Shaping a minibinder against a DUF6362 protein

The target is a DUF6362 domain-containing protein from Lentibacter algarum, and the sequence used may be just one domain of it: MGDEWTRATVADRLDLAADVMRSMPPVRPQGYVSAWPEYVSTFADQVGQEPRMKKPLPSPRMITQADEAMLWLRWVDKDIGEILWARANRKAWKGICWAHGVSRATASRRHEYGLAVVVWRLNGRTVPRKRSMDYVIQRTA

The site combines a largely nonpolar helical surface with a long, proline-rich loop. The 79-residue, mostly helical minibinder starts as: PEDEELAELFEEFDERMPGLEITLIHYYFFYLIYQELEENPDISEEEARRIAEEELEHEIDEEIFRAMYEIIRDYFRRR

Computed backbone of the complex, before any changes:
Amino acid sequence: MGDEWTRATVADRLDLAADVMRSMPPVRPQGYVSAWPEYVSTFADQVGQEPRMKKPLPSPRMITQADEAMLWLRWVDKDIGEILWARANRKAWKGICWAHGVSRATASRRHEYGLAVVVWRLNGRTVPRKRSMDYVIQRTA
Amino acid sequence: PEDEELAELFEEFDERMPGLEITLIHYYFFYLIYQELEENPDISEEEARRIAEEELEHEIDEEIFRAMYEIIRDYFRRR
């Protein structure tokens, strides 16, 4: 049995996915039907508007892991997934709070909840519909 | 620039494969095939696929690869 997923390792993989998206070749994924949620493409478009220095290709393993991590975002509600992706792209909490109309405490809790939902799903568990965010968070590391 | 041409070719690929959900692997295969055909326009589909799969350490569906290869090959034949 391998190591279980934690909120931290999920966050690390989302960070990796954001880095891989920033390293993509000059083809932008606008207007395409992608396997991942639409807001992922929106952040890539914003990053890709500036001239890019040529970068080495990510390793094949990084590409596969990034694809997998971005698919995890389909498991969470859109608002929560947007927070996860914004943080993976190192967006400041101030901007996130403004965009979502919430306090820092609320945004932070939603971020932790989103990571926890992914952890539950990766460990083969079903997220209970009638339990609080705290219940879900507290049962992950 | 080359970036806009590649993007237009990729849109053509997307249209040719309706219902295919695009992943990062698809983008990197397309990019590598473009580079291979740019350097060796006479490379066969089978050899281009072998090189790309070896480089990415990932297998790709033959029908998907063929669509990418034909679009890019035809583009370079027009130039």

Every structure and every effect on binding here is a computational prediction, not a measurement. Each design is built on, and compared with, the best so far, which we call the template.

We begin with p.Ile22Leu and p.Leu56Tyr. Binder Ile22 lies in a loop against target Tyr32, its backbone hydrogen-bonded to target Val33 and Ala35, while binder Leu56, in helix 3, grazes target Pro60 and Ile63. Probably, the pair leaves the binder holding the target far less tightly. No reliable pose emerges, so contacts cannot tell us which swap is responsible.

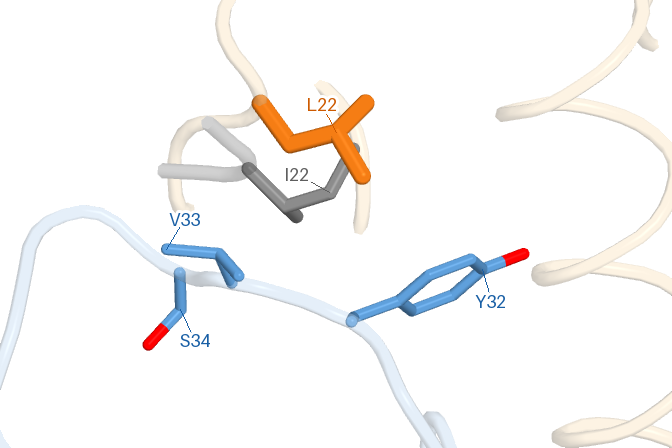
The p.Ile22Leu swap near target Tyr32, Val33 and Ser34, with the old side chain gray, the new one orange and target residues blue. In every panel, a dashed line is a polar contact in that particular model; a bond that most other predictions lack is treated as absent in the text.

Next come p.Phe10Leu, p.Leu24Asn, p.Ile25Asn and p.Tyr27Phe. Binder Phe10, in helix 1, touches target Val27 and Tyr32. In helix 2, Leu24 nestles among target Met21, Met24, Trp36, Ala66, Asp67 and Met70, Ile25 meets target Ile63, and Tyr27 lies along target Met24, Val27, Pro29, Tyr32 and Trp36. One would expect this variant to bind more weakly than the template. Its placement is uncertain too. Burying polar asparagines in a greasy patch is a plausible cost, though no swap is isolated.

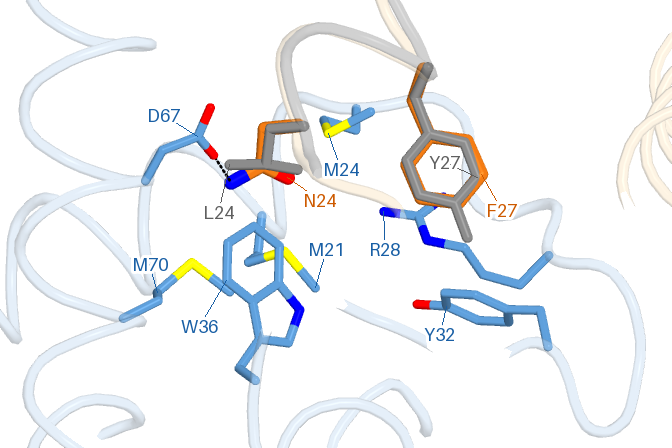
The p.Leu24Asn and p.Tyr27Phe swaps, with target Met21, Met24, Tyr32, Trp36, Asp67 and Met70.

Then p.Ile25Met is tried alone. Binder Ile25 touches target Ile63 and makes a backbone hydrogen bond to target Asp67. If the binder takes on this swap, its engagement will likely be enhanced. Methionine keeps both interactions, while binder Tyr27 trades target Tyr32 and Trp36 for packing and a backbone hydrogen bond at target Pro25. An unbranched, flexible side chain may let the helix settle more comfortably. This becomes the template.

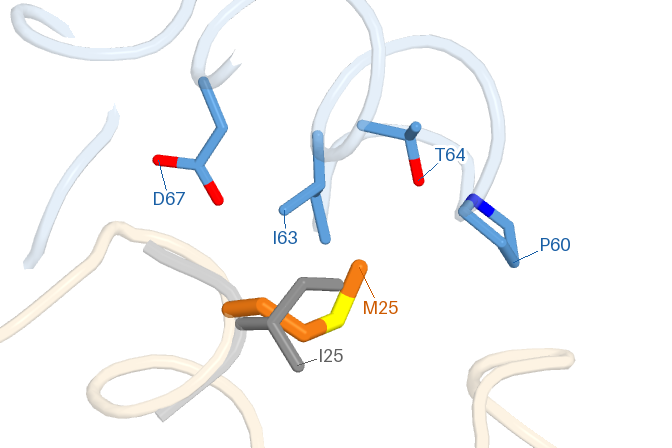
The p.Ile25Met swap, with target Pro60, Ile63, Thr64 and Asp67.

The next design pairs p.Leu56Ala with p.Arg79Gln. Binder Leu56 skims target Pro60 and Ile63, and the terminal Arg79 has no lasting contact. Following these swaps, the complex is predicted to show improved binding. Ala56 only brushes target Pro60, which binder Tyr28 now reaches, although binder Tyr27 lets go of target Met24 and Pro25. Less bulk at 56 may allow a closer approach, but the swaps are not separated. Both carry forward.

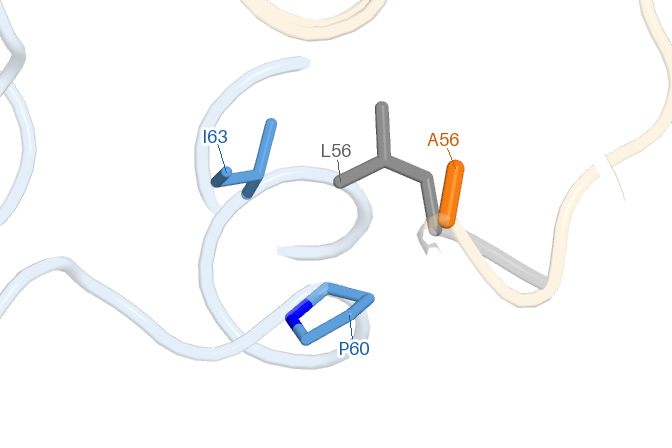
The p.Leu56Ala swap, with target Pro60 and Ile63.

Now comes p.Tyr27Ile, where the binder's tyrosine is touching target Val27 and Pro29. The swap probably leaves the binder gripping more tightly. Ile27 sits against target Met24 and Val27, and binder Tyr28 picks up target Leu57. A compact aliphatic group seems to fit this nonpolar spot better than a long phenol. Ile27 joins the template.

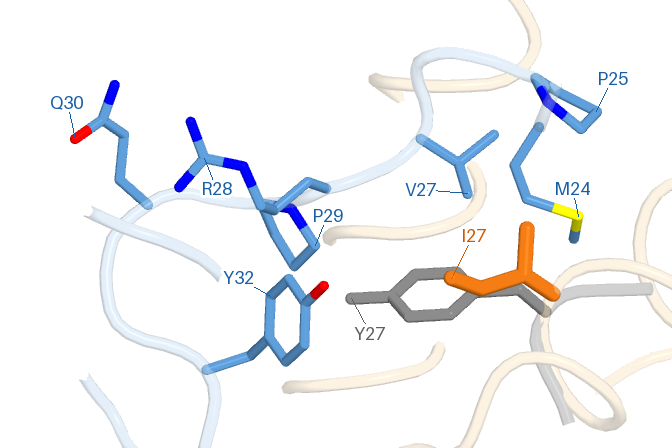
The p.Tyr27Ile swap, with target Met24, Pro25, Val27 and Pro29.

We then combine p.Asp3Trp, p.Leu6Met, p.Ile27Trp and p.Glu55Val. Binder Asp3 touches target Pro26, Leu6 meets target Pro25, Ile27 contacts target Met24 and Val27, and Glu55 grazes target Pro60. One would expect weaker binding than the template's. Both tryptophans reach target Pro25, but Trp27 loses target Met24 and Met6 has no stable partner. Binder Phe10, Leu24 and Tyr31 each shed a contact, as though the large rings wedge the surfaces apart, although blame cannot be assigned to one swap.

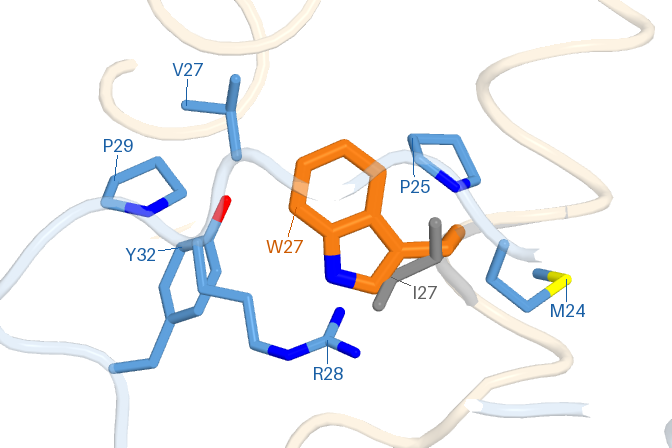
The p.Ile27Trp swap, with target Met24, Pro25, Val27 and Pro29.

With p.Glu15Lys we reverse a charge in binder helix 1, at a residue with no persistent target contact. If the binder takes this on, its engagement will likely be preserved. Lysine finds no partner either, which presumably explains the indifference. The template stays.

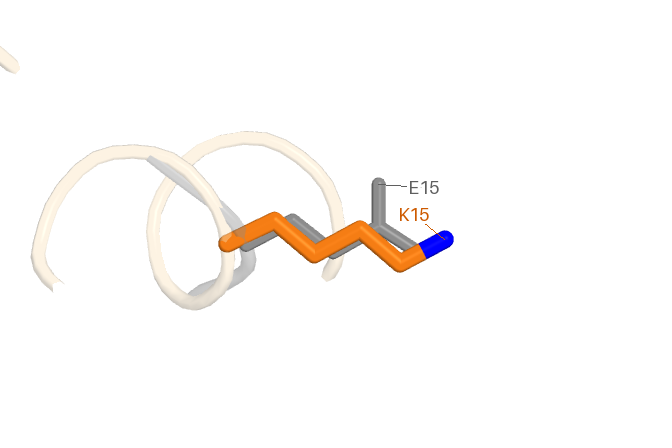
The p.Glu15Lys swap, with no target residue near enough to draw.

Another design brings together p.Leu6Phe, p.Glu15Lys, p.Glu21Pro and p.Glu38Arg. Binder Leu6 touches target Pro25, and Glu21 touches target Ala35 and forms a salt bridge with target Arg74. Glu15 and Glu38 make no regular contact. Following these swaps, the modelled complex shows improved binding. Phe6 spreads across target Pro25, Pro26, Val27 and Met53, while Pro21 keeps Ala35 but gives up the salt bridge. Binder Glu2 and Asp3 now reach target Met53, and binder Glu11 pairs with target Arg28. Aromatic rings sit well against prolines, making Phe6 an attractive explanation, though this design cannot single it out. All four swaps enter the template.

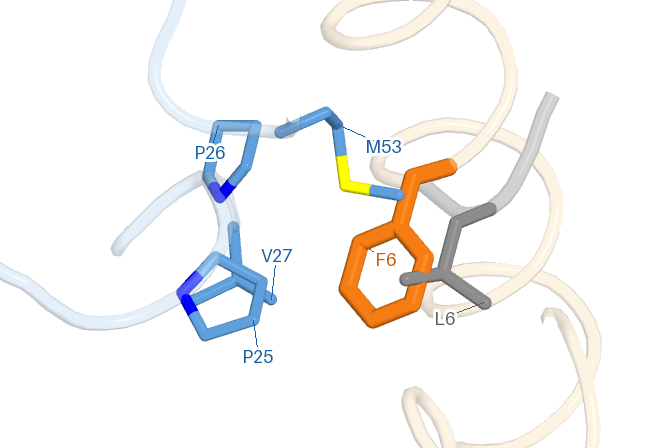
The p.Leu6Phe swap, with target Pro25, Pro26, Val27 and Met53.

Next is p.Glu57Gln, at a binder loop residue resting on target Pro60. Probably, it leaves the binder holding on about as tightly. Glutamine makes the same contact, suggesting that the charge matters little here. The template keeps glutamate.

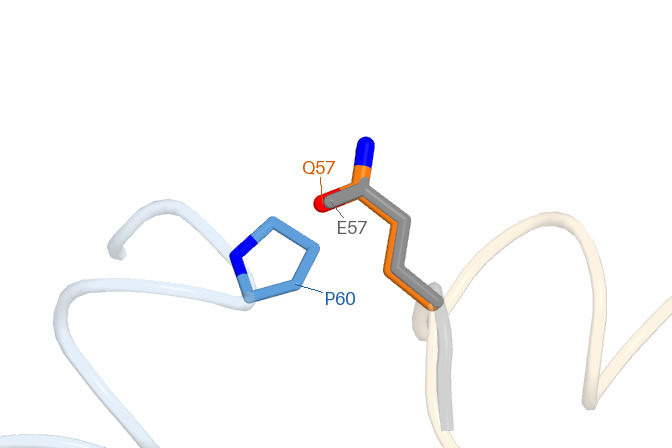
The p.Glu57Gln swap beside target Pro60.

In p.Gln35Met, the original helix 2 residue of the binder only grazes target Met53. One would expect the variant to bind about as well as the template. Methionine comes no further into contact, so its greasiness apparently goes unused, and it is not kept.

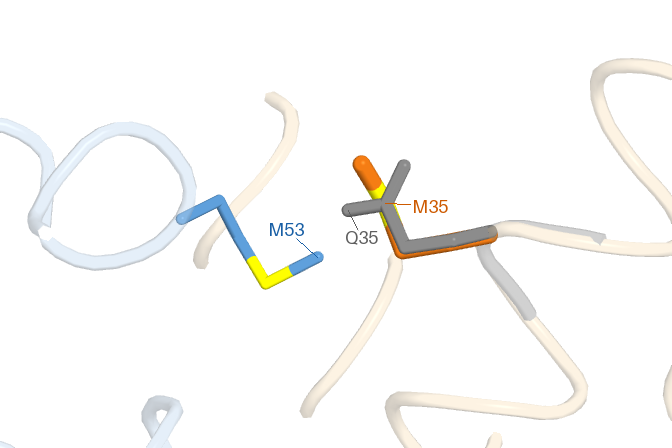
The p.Gln35Met swap beside target Met53.

We turn to p.Ile22Asp with p.Glu57Tyr. Binder Ile22 lies against target Tyr32 and pairs its backbone with target Val33 and Ala35, while Glu57 rests on target Pro60. If the binder takes on both, its engagement will likely be severely impaired. Asp22 keeps the backbone bonds but loses Tyr32, as do binder Phe10 and Asp14, and Tyr57 hardly reaches Pro60. A carboxylate may break up the cluster around the target's ring, although Tyr57 could share the blame.

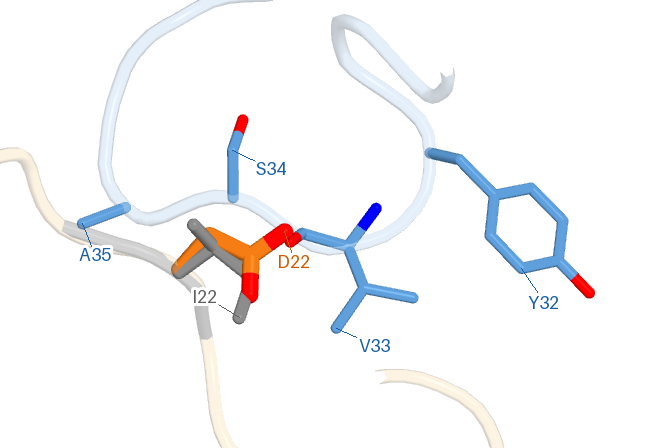
The p.Ile22Asp swap, with target Tyr32, Val33, Ser34 and Ala35.

Then come p.Asp3Val and p.His58Thr. Binder Asp3 touches target Pro26 and Pro51 and hydrogen-bonds to the backbone of target Arg52 and Met53, while His58 skims target Thr64. Following the swaps, computed binding is essentially unchanged. Val3 touches all four of Asp3's partners without the hydrogen bonds, and Thr58 has no stable contact. Binder Glu8 gains a salt bridge with target Arg28, while binder Phe6 and Tyr34 each lose a contact. Gains and losses may cancel, and neither swap is adopted.

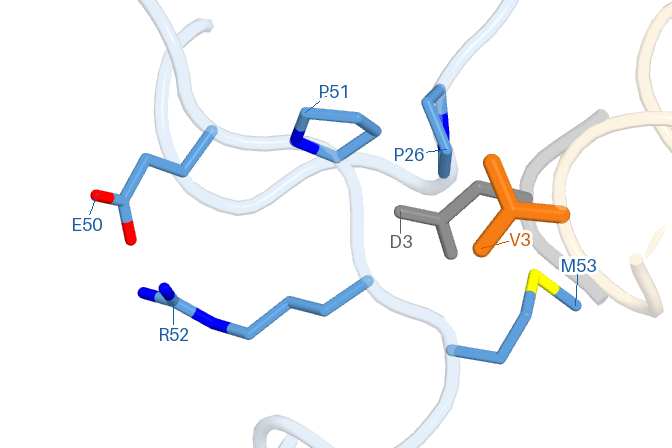
The p.Asp3Val swap, with target Pro26, Pro51, Arg52 and Met53.

The swap p.Asp3Glu lengthens that same hydrogen-bonding side chain by one carbon. It probably leaves the binder attached about as tightly. Glu3 retains only target Pro26, binder Glu2 loses target Met53, and binder Phe6 loses Pro26 and Met53. These peripheral contacts seem to count for little. Asp3 stays.

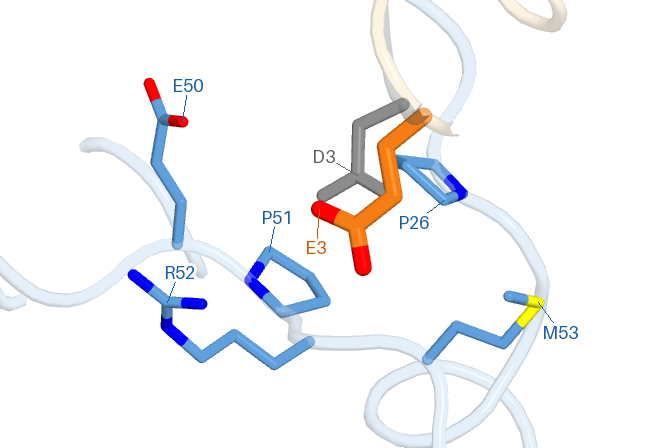
The p.Asp3Glu swap, with target Pro26, Pro51, Arg52 and Met53.

Next, p.Ala56Tyr replaces the binder alanine that just brushes target Pro60. One would expect this variant to bind far more weakly than the template. Tyr56 itself touches target Pro60 and Ile63 and hydrogen-bonds to target Thr64, and binder Glu11 gains target Gly31. However, binder Met25 loses target Ile63 and binder Glu57 loses Pro60. The ring appears to displace its neighbours, which fits both the earlier predicted gain with alanine and the poor showing of the first Tyr56 design.

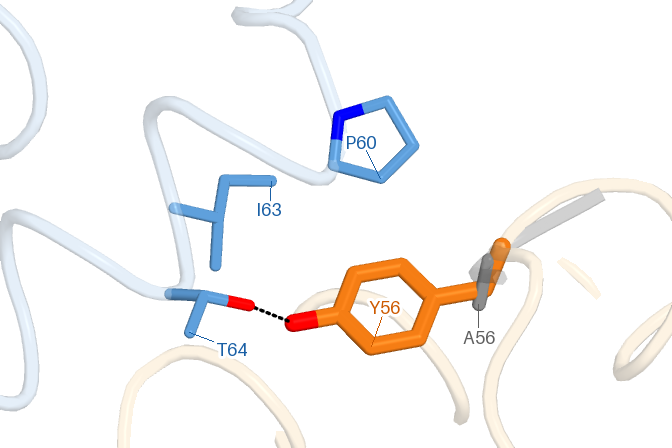
The p.Ala56Tyr swap, with target Pro60, Ile63 and Thr64.

One residue earlier, p.Glu55Arg reverses the charge of a binder side chain in marginal contact with target Pro60. If the binder takes this on, its engagement will likely be preserved. Arginine is equally peripheral, with no evident partner for its charge, and the template stands.

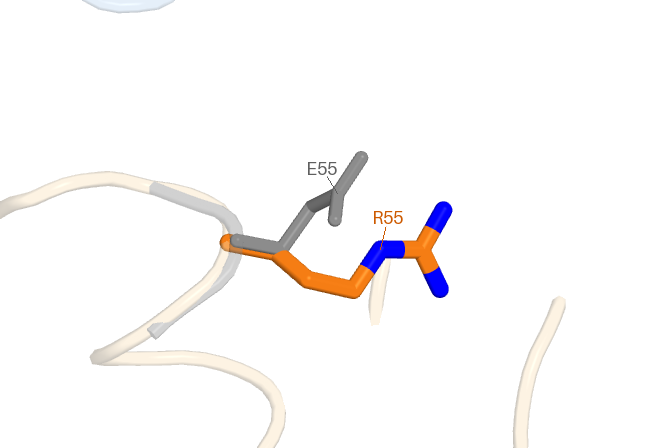
The p.Glu55Arg swap, with no target residue near enough to draw.

With p.Leu20Ile we alter a binder loop residue that grazes target Val33. Following the swap, predicted binding is about the same. Isoleucine makes the same glancing contact, probably too slight for branching to matter. Leu20 stays.

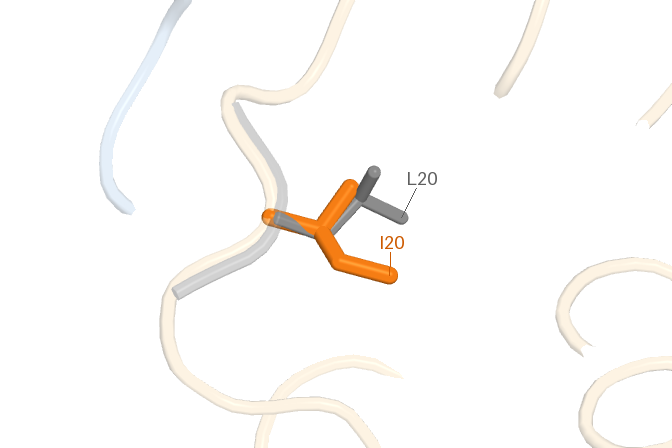
The p.Leu20Ile swap, with no target residue near enough to draw.

In p.Phe6Val, the binder ring being replaced spans target Pro25, Pro26, Val27 and Met53. Probably, this leaves the binder holding less tightly. Val6 makes no lasting contact, binder Glu2 loses target Met53, and binder Asp3 loses target Pro51 and its bond to Arg52. Valine seems too short to reach the loop, and this lone swap supports Phe6 as an anchor for helix 1.

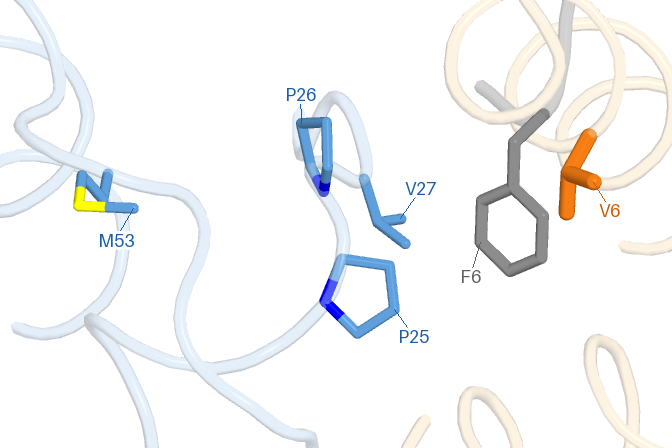
The p.Phe6Val swap, with target Pro25, Pro26, Val27 and Met53.

The best design overall carries p.Leu6Phe, p.Glu15Lys, p.Glu21Pro, p.Ile25Met, p.Tyr27Ile, p.Glu38Arg, p.Leu56Ala and p.Arg79Gln. Its interface is confidently modelled, and it is predicted to bind far better than the starting design: PEDEEFAELFEEFDKRMPGLPITLMHIYFFYLIYQELRENPDISEEEARRIAEEEAEHEIDEEIFRAMYEIIRDYFRRQ

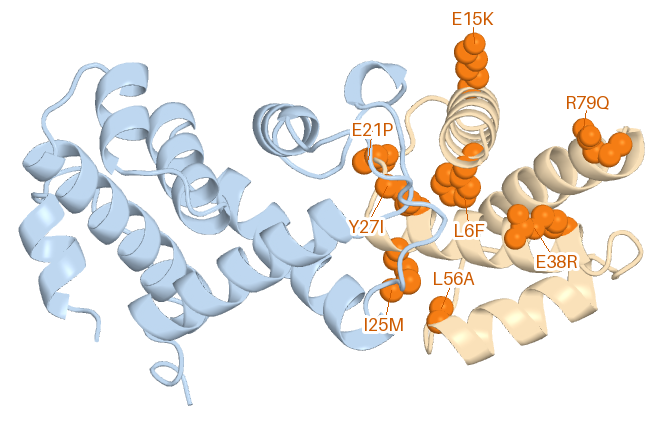
The final complex, target pale blue and binder pale orange, with side chains that differ from the start as orange spheres.

For this target, the predictions favor a well-fitted nonpolar interface. On the binder, that means an aromatic ring at 6 over target Pro25 and Val27, flexible methionine at 25 against target Ile63, and compact isoleucine at 27 against target Met24 and Val27. They also favor keeping binder Leu24 in its greasy pocket and Phe10 and Ile22 around target Tyr32, though these were changed only in combinations. Binder Tyr28 and Tyr31 extend the surface, and Glu4 and Glu11 pair with target Arg28, but none was tested. Binder position 56 is best kept small, while 3, 15, 20, 35, 55 and 57 tolerate at least some change. The things to avoid are tyrosine at 56, a short side chain at 6 and, less certainly, tryptophan at 27 or polar residues at 22, 24 and 25.